A phenylalanine on a strand of the target, a bacterial VOC domain-containing protein, sits among leucines in a nonpolar patch, with arginines around the edges of the site. Here we alter a nanobody modelled against that surface. The structures and the changes in binding all come from computation, and none has been checked by measurement.

Target sequence: MKDAPLHLRFHHMGLAVRSDETAAEFLTWMGYVCGPLVYDLEQDVRLRMCEKTGAPSVEIVTFGKGDGPLSQMLKRFDQLIYHTCYEVDDRDRALVSLENSGFRVTLASPPRPAILFGGRLVSFHLVPGFGLIELLSAQ

Starting nanobody: QVQLVESGGGLVQAGDSLRLSCAASGRDIRAFDMGWFRQAPGKERERVASIDGLFGFTDYADSVKGRFTISRDNAKRTLYLQMNTLKPEDTAVYYCAASELFGTKYWGQGTQVTVSS

Co-folded model of the target and the binder:
Amino acid sequence: MKDAPLHLRFHHMGLAVRSDETAAEFLTWMGYVCGPLVYDLEQDVRLRMCEKTGAPSVEIVTFGKGDGPLSQMLKRFDQLIYHTCYEVDDRDRALVSLENSGFRVTLASPPRPAILFGGRLVSFHLVPGFGLIELLSAQ
Amino acid sequence: QVQLVESGGGLVQAGDSLRLSCAASGRDIRAFDMGWFRQAPGKERERVASIDGLFGFTDYADSVKGRFTISRDNAKRTLYLQMNTLKPEDTAVYYCAASELFGTKYWGQGTQVTVSS
């Protein structure tokens, strides 16, 4: 019997775009409040968090300074919702729970500080058959 | 800590085929972007073919389109390059590469392919 994941709380969807302006304008028209564009050195991307009460938050992700993690997907897509992020109280327990439940989870990026979240650690994992998930430490 | 080991290179005649393999060990590399690069004497290393880890999209250098095919077997942790209709211009050391989503790139030692006219 597969165990339910422990305390994985949905945080946001990641939206990859070549330029943030149109996406932010559309989300603002939809009633979101979009924050400033911020450069994340660790991941070499520019990020913008957009929030609306009662709706899923959207993290707009665009190119940083070089050929970052978005280059291959944005050769094929003009825009793509490419990851979902979940806040976790205990990353190690959550990963063990996923593995014990029979899900195959491949580490895509080890924990690194995320400037958009005040330096809280994020890690990325590929779940075959589902997609890319991000785990954000509660602390 | 990923190790990549290429095999399948050799001396062949123009028009022949070869299949290169790249065995990966250490970490699970299914989320990695992977590719084949080559370097001929006196030239810069160039990308030959790539396959991305998240979506499986392939991309090829113009000089090899229609002749070379990249593929991967995730269960065997192996990347392949099928090289058909080889030309003397394809003579080079061929390298396997794998890249993490946010950083580290790993290279193999290379395997020599020599195509005689």
């Amino acid at each position: 019997m597969k165990d339910a994941p422990l305390h994985l709380r949905f945080h946001h969807m990641g939206l990859a775009v070549r330029s943030d302006e149109t996406a932010a304008e559309f989300l603002t028209w939809m009633g979101y409040v979009c924050g400033p564009l911020v450069y994340d050195l660790e991941q070499d991307v520019r990020l913008r968090m957009c929030e609306k009460t009662g709706a899923p938050s959207v993290e707009i992700v665009t190119f940083g300074k070089g050929d970052g993690p978005l280059s291959q997907m944005l050769k094929r897509f003009d825009q793509l919702i490419y990851h979902t992020c979940y806040e976790v109280d205990d990353r190690d327990r959550a990963l063990v729970s996923l593995e014990n439940s029979g899900f195959r989870v491949t580490l895509a990026s080890p924990p690194r500080p995320a400037i958009l979240f005040g330096g809280r650690l994020v890690s990325f994992h590929l779940v075959p058959g589902f997609g890319l998930i991000e785990l954000l430490s509660a602390q | 800590q990923v190790q990549l080991v290429e095999s399948g290179g050799g001396l062949v005649q123009a028009g022949d085929s070869l299949r290169l393999s790249c065995a990966a060990s250490g970490r699970d590399i299914r989320a990695f972007d992977m590719g084949w690069f080559r370097q001929a004497p006196g030239k810069e290393r160039e990308r030959v073919a790539s396959i991305d880890g998240l979506f499986g999209f392939t991309d090829y250098a113009d000089s090899v389109k229609g002749r070379f095919t990249i593929s991967r077997d995730n269960a065997k942790r192996t990347l392949y390059l099928q090289m058909n209709t080889l030309k003397p211009e394809d003579t080079a050391v061929y390298y396997c590469a794998a890249s993490e989503l946010f950083g580290t790139k790993y290279w193999g030692q290379g395997t020599q392919v020599t195509v005689s006219s």

Nanobody residues are numbered sequentially along the chain. Each design is made from and compared with the incumbent, the best design so far.

## Design 1: positions 33 and 54

Is predicted binding gained or reduced with D33N/L54I? Neither; it is about the same. In CDR1, Asp33 only grazes the target's Gln72, and the neutral asparagine finds no steady partner. In CDR2, isoleucine rests against the target's Leu132 as leucine does, suggesting that either shape suits this nonpolar contact. The starting design remains the incumbent.

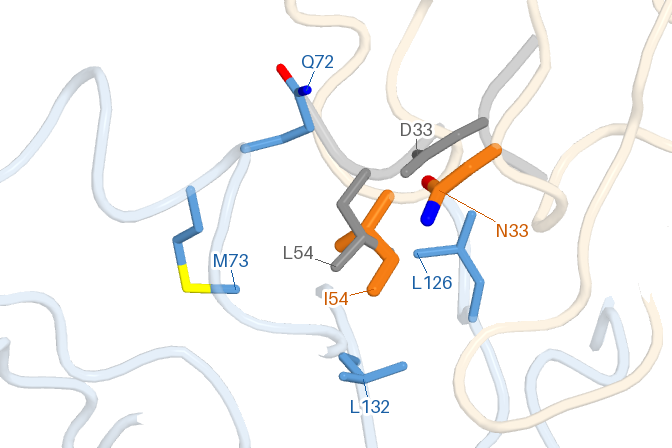
D33N/L54I near Gln72, Met73, Leu126 and Leu132, with old side chains gray, new ones orange and target residues blue. Throughout, dashed lines are the polar contacts of just the one model drawn; the text goes by what most predictions agree on, which may be fewer bonds.

## Design 2: positions 31 and 102

Which way does computed affinity move with A31R/F102L? Sharply downward. In the incumbent, Ala31 lies against the target's Ala108 and Leu126, while Phe102 in CDR3 touches its Gln43, Pro69, Ser109 and Phe124. The variant cannot be placed reliably. A long, charged arginine may crowd the alanine's spot, but either substitution could be responsible.

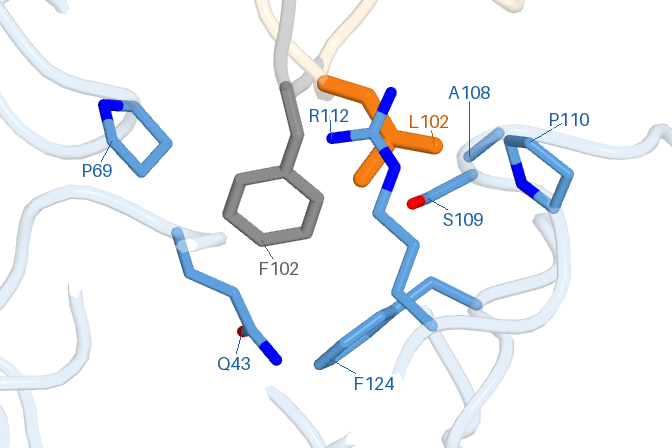
F102L, laid onto the earlier pose, near the target's Gln43, Pro69, Ser109 and Phe124.

## Design 3: position 100

Is modelled binding impaired by E100D? Yes, it is. Glu100 in CDR3 only brushes the target's Pro110 and Arg112, yet shortening it leaves the pose uncertain. Aspartate keeps the charge, so reach may matter, though such faint contacts explain little.

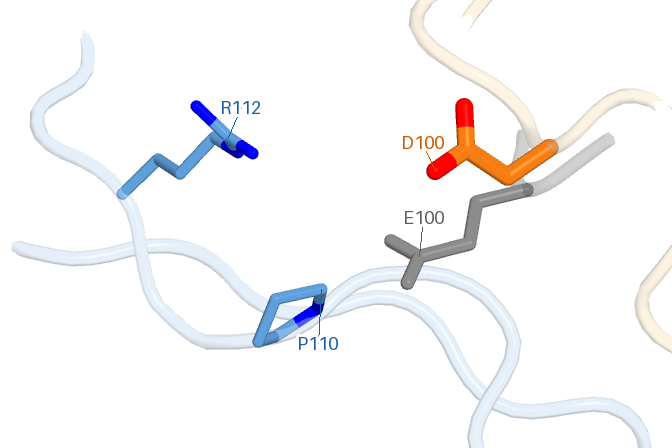
E100D beside the target's Pro110 and Arg112.

## Design 4: position 31

Is A31I worth pursuing? No, it is predicted to bind worse. No dependable pose emerges to replace the one in which Ala31 meets the target's Ala108 and Leu126. Isoleucine is also nonpolar, so its branched bulk is the likely problem, consistent with the earlier arginine result.

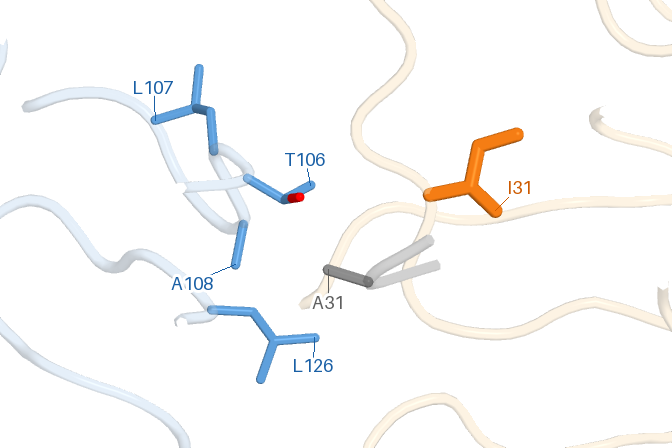
A31I, laid onto the earlier pose, near the target's Thr106, Leu107, Ala108 and Leu126.

## Design 5: positions 30 and 53

Is R30A/G53L predicted to strengthen or weaken binding? To strengthen it. Arg30 in CDR1 hydrogen-bonds to the target's Thr106 but also presses against its like-charged Arg104. Alanine gives up the bond and removes that likely repulsion. Leu53 in CDR2, like the glycine before it, scarcely reaches the target's Leu126.

Meanwhile, the binder's Asp33 and Ser99 take over contact with the target's Pro69 from Leu101 and Phe102. Charge relief is a plausible reason for the gain, but neither substitution is tested alone. Both enter the new incumbent.

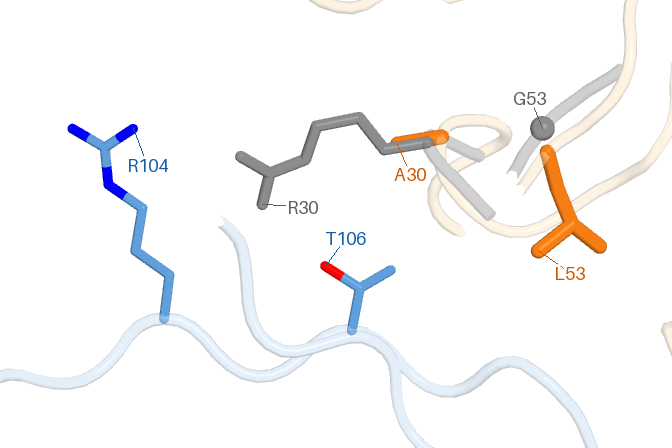
R30A/G53L with the target's Arg104 and Thr106.

## Design 6: positions 55 and 101

Is the expected effect of F55L/L101V on affinity positive, negative or null? Strongly negative. Phe55 in CDR2 leans on the target's Phe77 and Leu80. Leu101 in CDR3 meets its Phe124 and Leu132 and forms a backbone hydrogen bond with its Ala108. Shrinking both side chains plausibly underfills two nonpolar contacts, and the variant has no trustworthy pose.

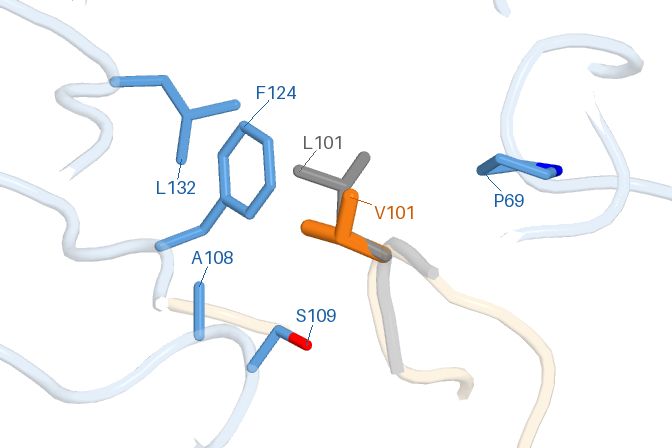
L101V near the target's Ala108, Phe124 and Leu132.

## Design 7: position 28

Does D28R gain or lose predicted binding? Neither, to any clear degree. Asp28 in CDR1 rests on the target's Thr106, whereas arginine hydrogen-bonds to the backbone of its Val105. The binder's Arg27 loses its hold on the target's Leu107 as Ala30 and Ala31 pick that residue up. The exchanges appear to cancel, and the incumbent stays.

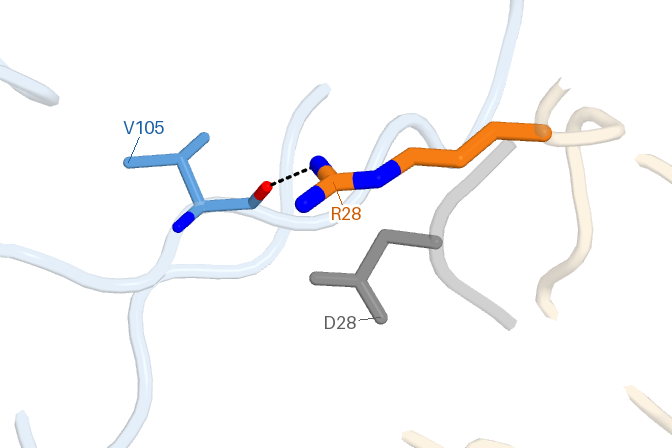
D28R near the target's Val105, with the old binder laid onto the new pose.

## Design 8: positions 101 and 102

Where does modelled affinity go with L101S/F102W? Far down. Both original side chains touch the target's Phe124, and Phe102 also reaches its Gln43 and Val45. No convincing pose is found for the variant. Small, polar serine may leave the patch uncovered, or tryptophan may crowd it.

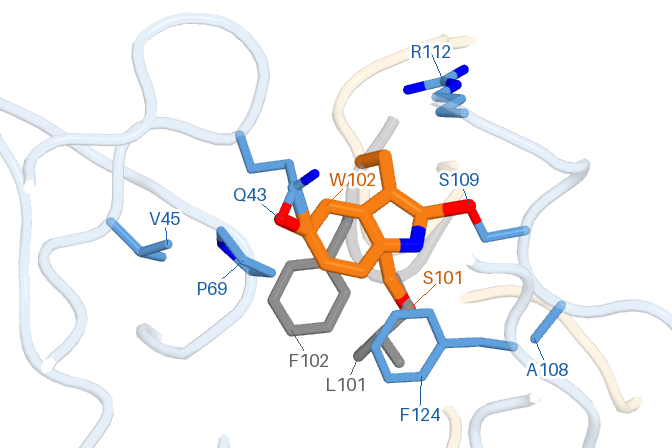
L101S/F102W near the target's Gln43, Val45, Arg112 and Phe124.

## Design 9: positions 27 and 101

Does R27N/L101I impair predicted binding? Yes. Arg27 in CDR1 hydrogen-bonds to the backbone of the target's Leu107, while the shorter asparagine holds no steady contact. Ile101 touches the target's Ser109, in place of leucine's contacts with Ala108, Phe124 and Leu132. Isoleucine branches closer to the backbone, which may spoil the fit, though either loss could explain the decline.

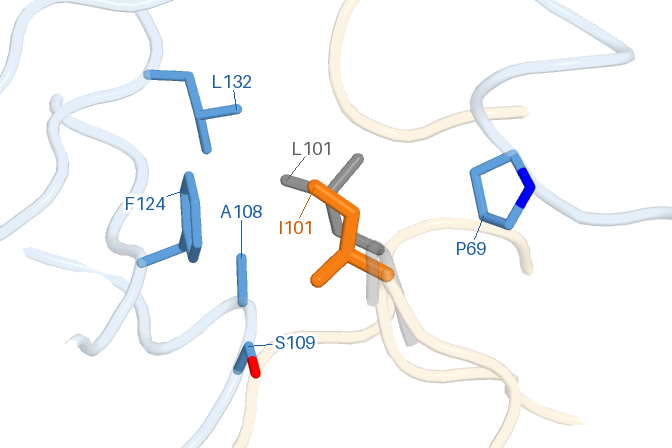
L101I near the target's Ala108, Ser109, Phe124 and Leu132.

## Design 10: positions 100 and 102

Is E100D/F102T worth taking further? No, its computed binding is weaker. In this incumbent, Glu100 forms a salt bridge with the target's Arg112, and aspartate does not keep it. Thr102 touches that arginine but gives up phenylalanine's contacts with the target's Gln43, Val45 and Phe124. E100D was already unfavorable alone, so the threonine need not be at fault.

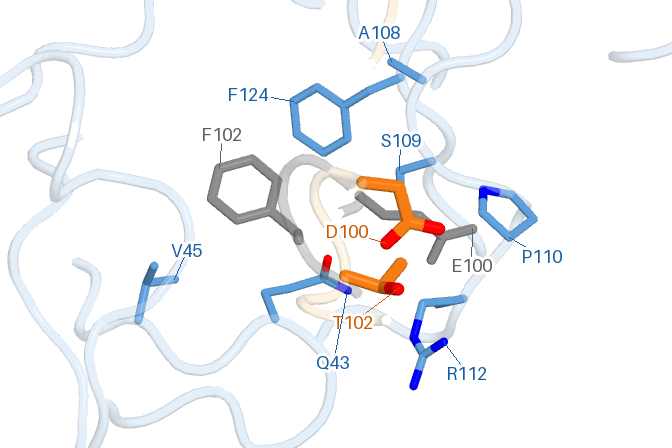
E100D/F102T near the target's Gln43, Val45, Arg112 and Phe124.

## Design 11: position 99

Should we expect S99T to strengthen or weaken binding? The prediction is stronger binding. Both serine and threonine in this CDR3 position lie against the target's Pro69, and the added methyl group may fit the proline ring more snugly.

The binder's Arg27 now bonds to the backbone of the target's Ala108, and Leu101 and Phe102 reach its Leu70. The design improves despite losing backbone hydrogen bonds at binder positions 58, 101 and 102, and it becomes the incumbent.

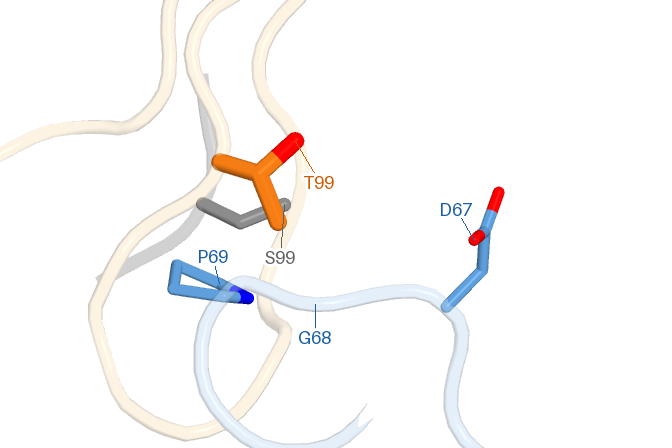
S99T beside the target's Asp67, Gly68 and Pro69.

## Design 12: position 27

Is the computed effect of R27W positive, negative or null? Negative, by a wide margin. Tryptophan finds no lasting contact to replace arginine's bond to the target's Ala108 backbone, and the binder's Ala31 and Leu54 lose contacts too. Together with the asparagine result, this suggests the position needs a long, flexible hydrogen-bond donor.

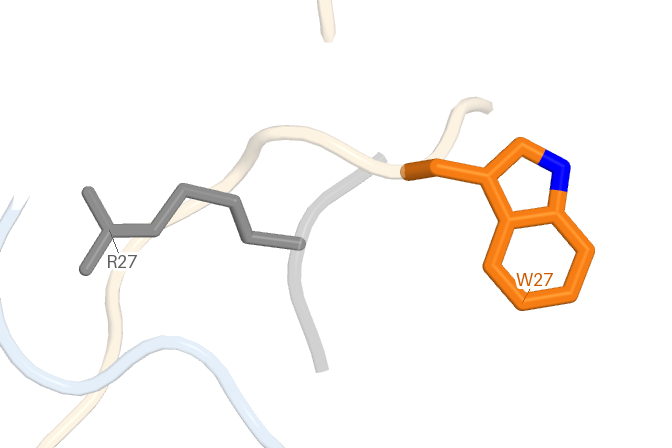
R27W, with the old binder laid onto the new pose and no target residue close enough to draw.

## Design 13: positions 33 and 99

Is modelled binding gained or reduced with D33N/T99N? Greatly reduced. Asp33 and Thr99 both rest on the target's Pro69, but neither asparagine stays in contact, and the binder's Leu53 leaves the proline as well. D33N was tolerated in the first design, which casts suspicion on T99N, although Asp33 was not then touching Pro69.

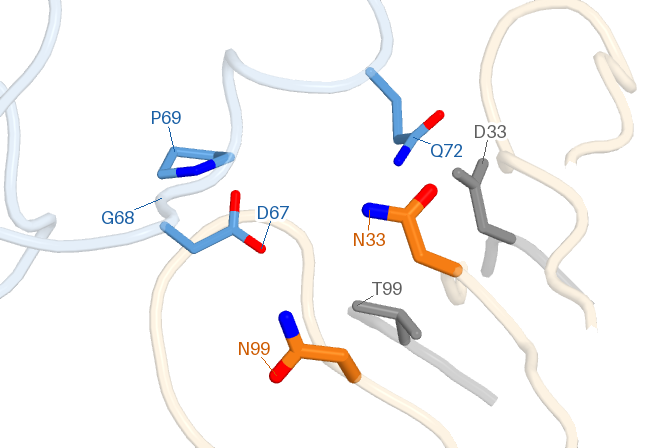
D33N/T99N near the target's Asp67, Gly68, Pro69 and Gln72.

## Design 14: positions 100 and 103

In which direction does E100L/G103D move predicted affinity? Steeply downward. Leu100 settles against the target's Ala108 but cannot replace glutamate's salt bridge to Arg112. Gly103 in CDR3 has no steady contact, and an aspartate there barely reaches that arginine. Moving the charge along the loop seems a poor exchange, though losing glycine's flexibility could also matter.

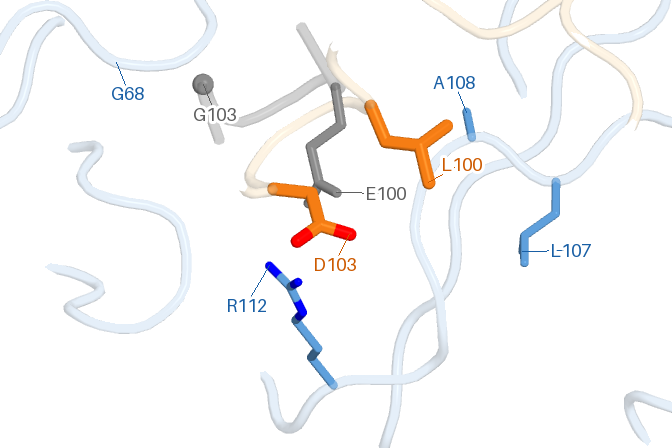
E100L/G103D near the target's Gly68, Leu107, Ala108 and Arg112.

## Design 15: position 59

Is expected binding impaired by D59N? No, it is roughly preserved. Asp59 in CDR2 only skims the target's Arg76, while asparagine hydrogen-bonds to it. The new bond may merely offset the lost charge attraction, and the substitution is not carried forward.

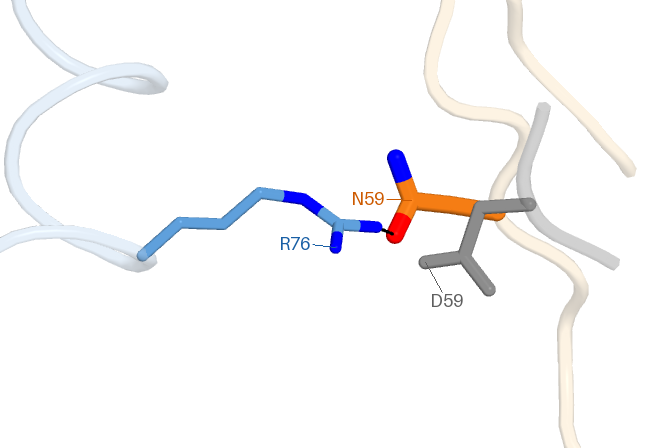
D59N beside the target's Arg76.

## Design 16: positions 33 and 101

Does D33E/L101F merit pursuit? No, it binds worse in the model. Phe101 keeps leucine's contacts with the target's Phe124 and Leu132 and adds Pro69, Tyr82 and Ala108. However, the pose shifts, Glu33 lacks aspartate's contact with the proline, and the binder's Arg27, Asp28 and Ala31 lose contacts along the target's strand. A richer set of contacts at one position need not improve the whole interface.

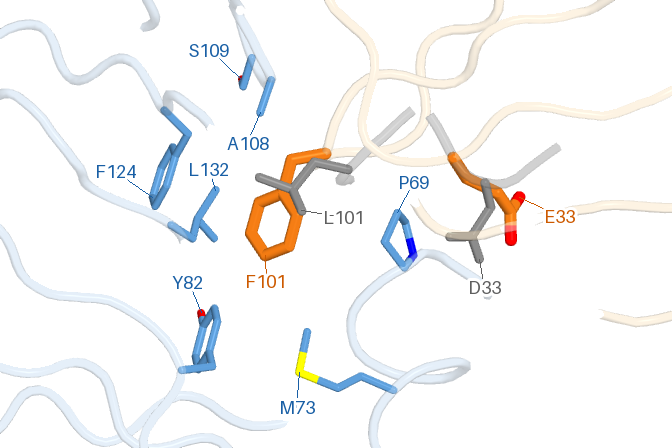
D33E/L101F near the target's Pro69, Tyr82, Ala108, Phe124 and Leu132.

## Design 17: positions 58 and 102

Is T58E/F102N predicted to strengthen or weaken binding? To strengthen it. Thr58 in CDR2 hardly meets the target's Arg76, and glutamate has no steady partner. Asn102 gives up phenylalanine's contacts with the target's Leu70, Ser109 and Phe124, but stays against Gln43 and hydrogen-bonds to the backbone of Glu42. An amide may suit this polar loop, although a longer-range attraction from Glu58 cannot be excluded. Both substitutions are kept.

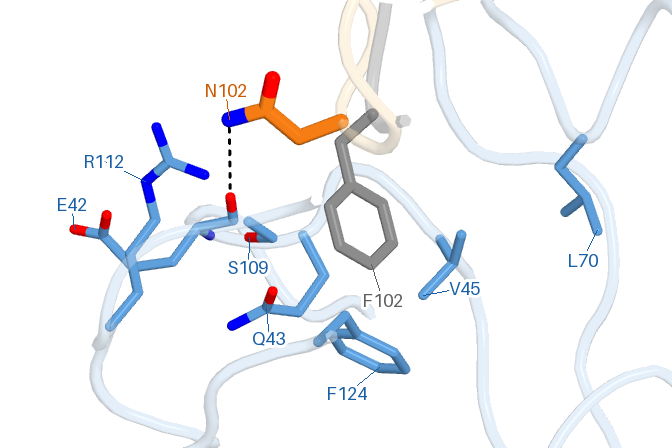
F102N near the target's Glu42, Gln43, Leu70, Ser109 and Phe124.

## What the target asks of a binder

The best design overall carries R30A/G53L/T58E/S99T/F102N. It has a confidently modelled interface and is predicted to bind far better than the starting nanobody.

Final nanobody: QVQLVESGGGLVQAGDSLRLSCAASGRDIAAFDMGWFRQAPGKERERVASIDLLFGFEDYADSVKGRFTISRDNAKRTLYLQMNTLKPEDTAVYYCAATELNGTKYWGQGTQVTVSS

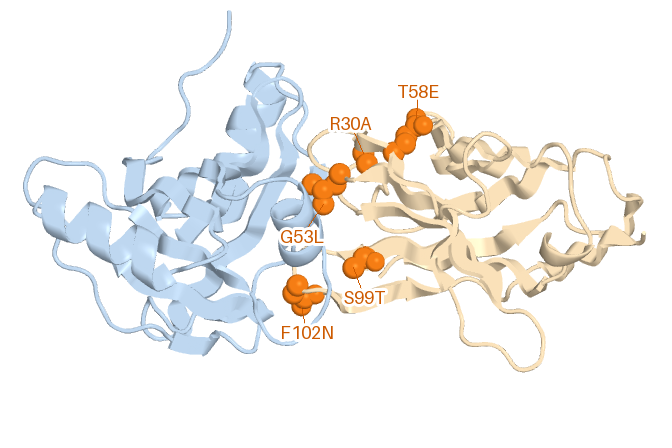
The whole final complex, with the target pale blue, the binder pale orange and side chains that differ from the start as orange spheres.

The predictions favor a nonpolar core, with the binder's Leu101 against the target's Ala108, Phe124 and Leu132. Every design that replaces this leucine fares worse, though always with a second substitution. The binder's Leu54, Phe55 and Phe57 extend the packing across the target's Met73, Phe77 and Leu80. Around the target's Pro69, the favored arrangement is threonine at binder position 99, accompanied by Asp33 and Leu53.

At the edges, the predictions favor polar side chains with enough reach: the binder's Glu100 for the target's Arg112, and its Arg27 for the Ala108 backbone. Asn102 appears to suit the target's Glu42 and Gln43, though its contribution is not isolated. They argue against bulk at binder position 31, tryptophan at 27, a shorter or uncharged residue at 100 and, more tentatively, a positive charge at 30 facing the target's Arg104.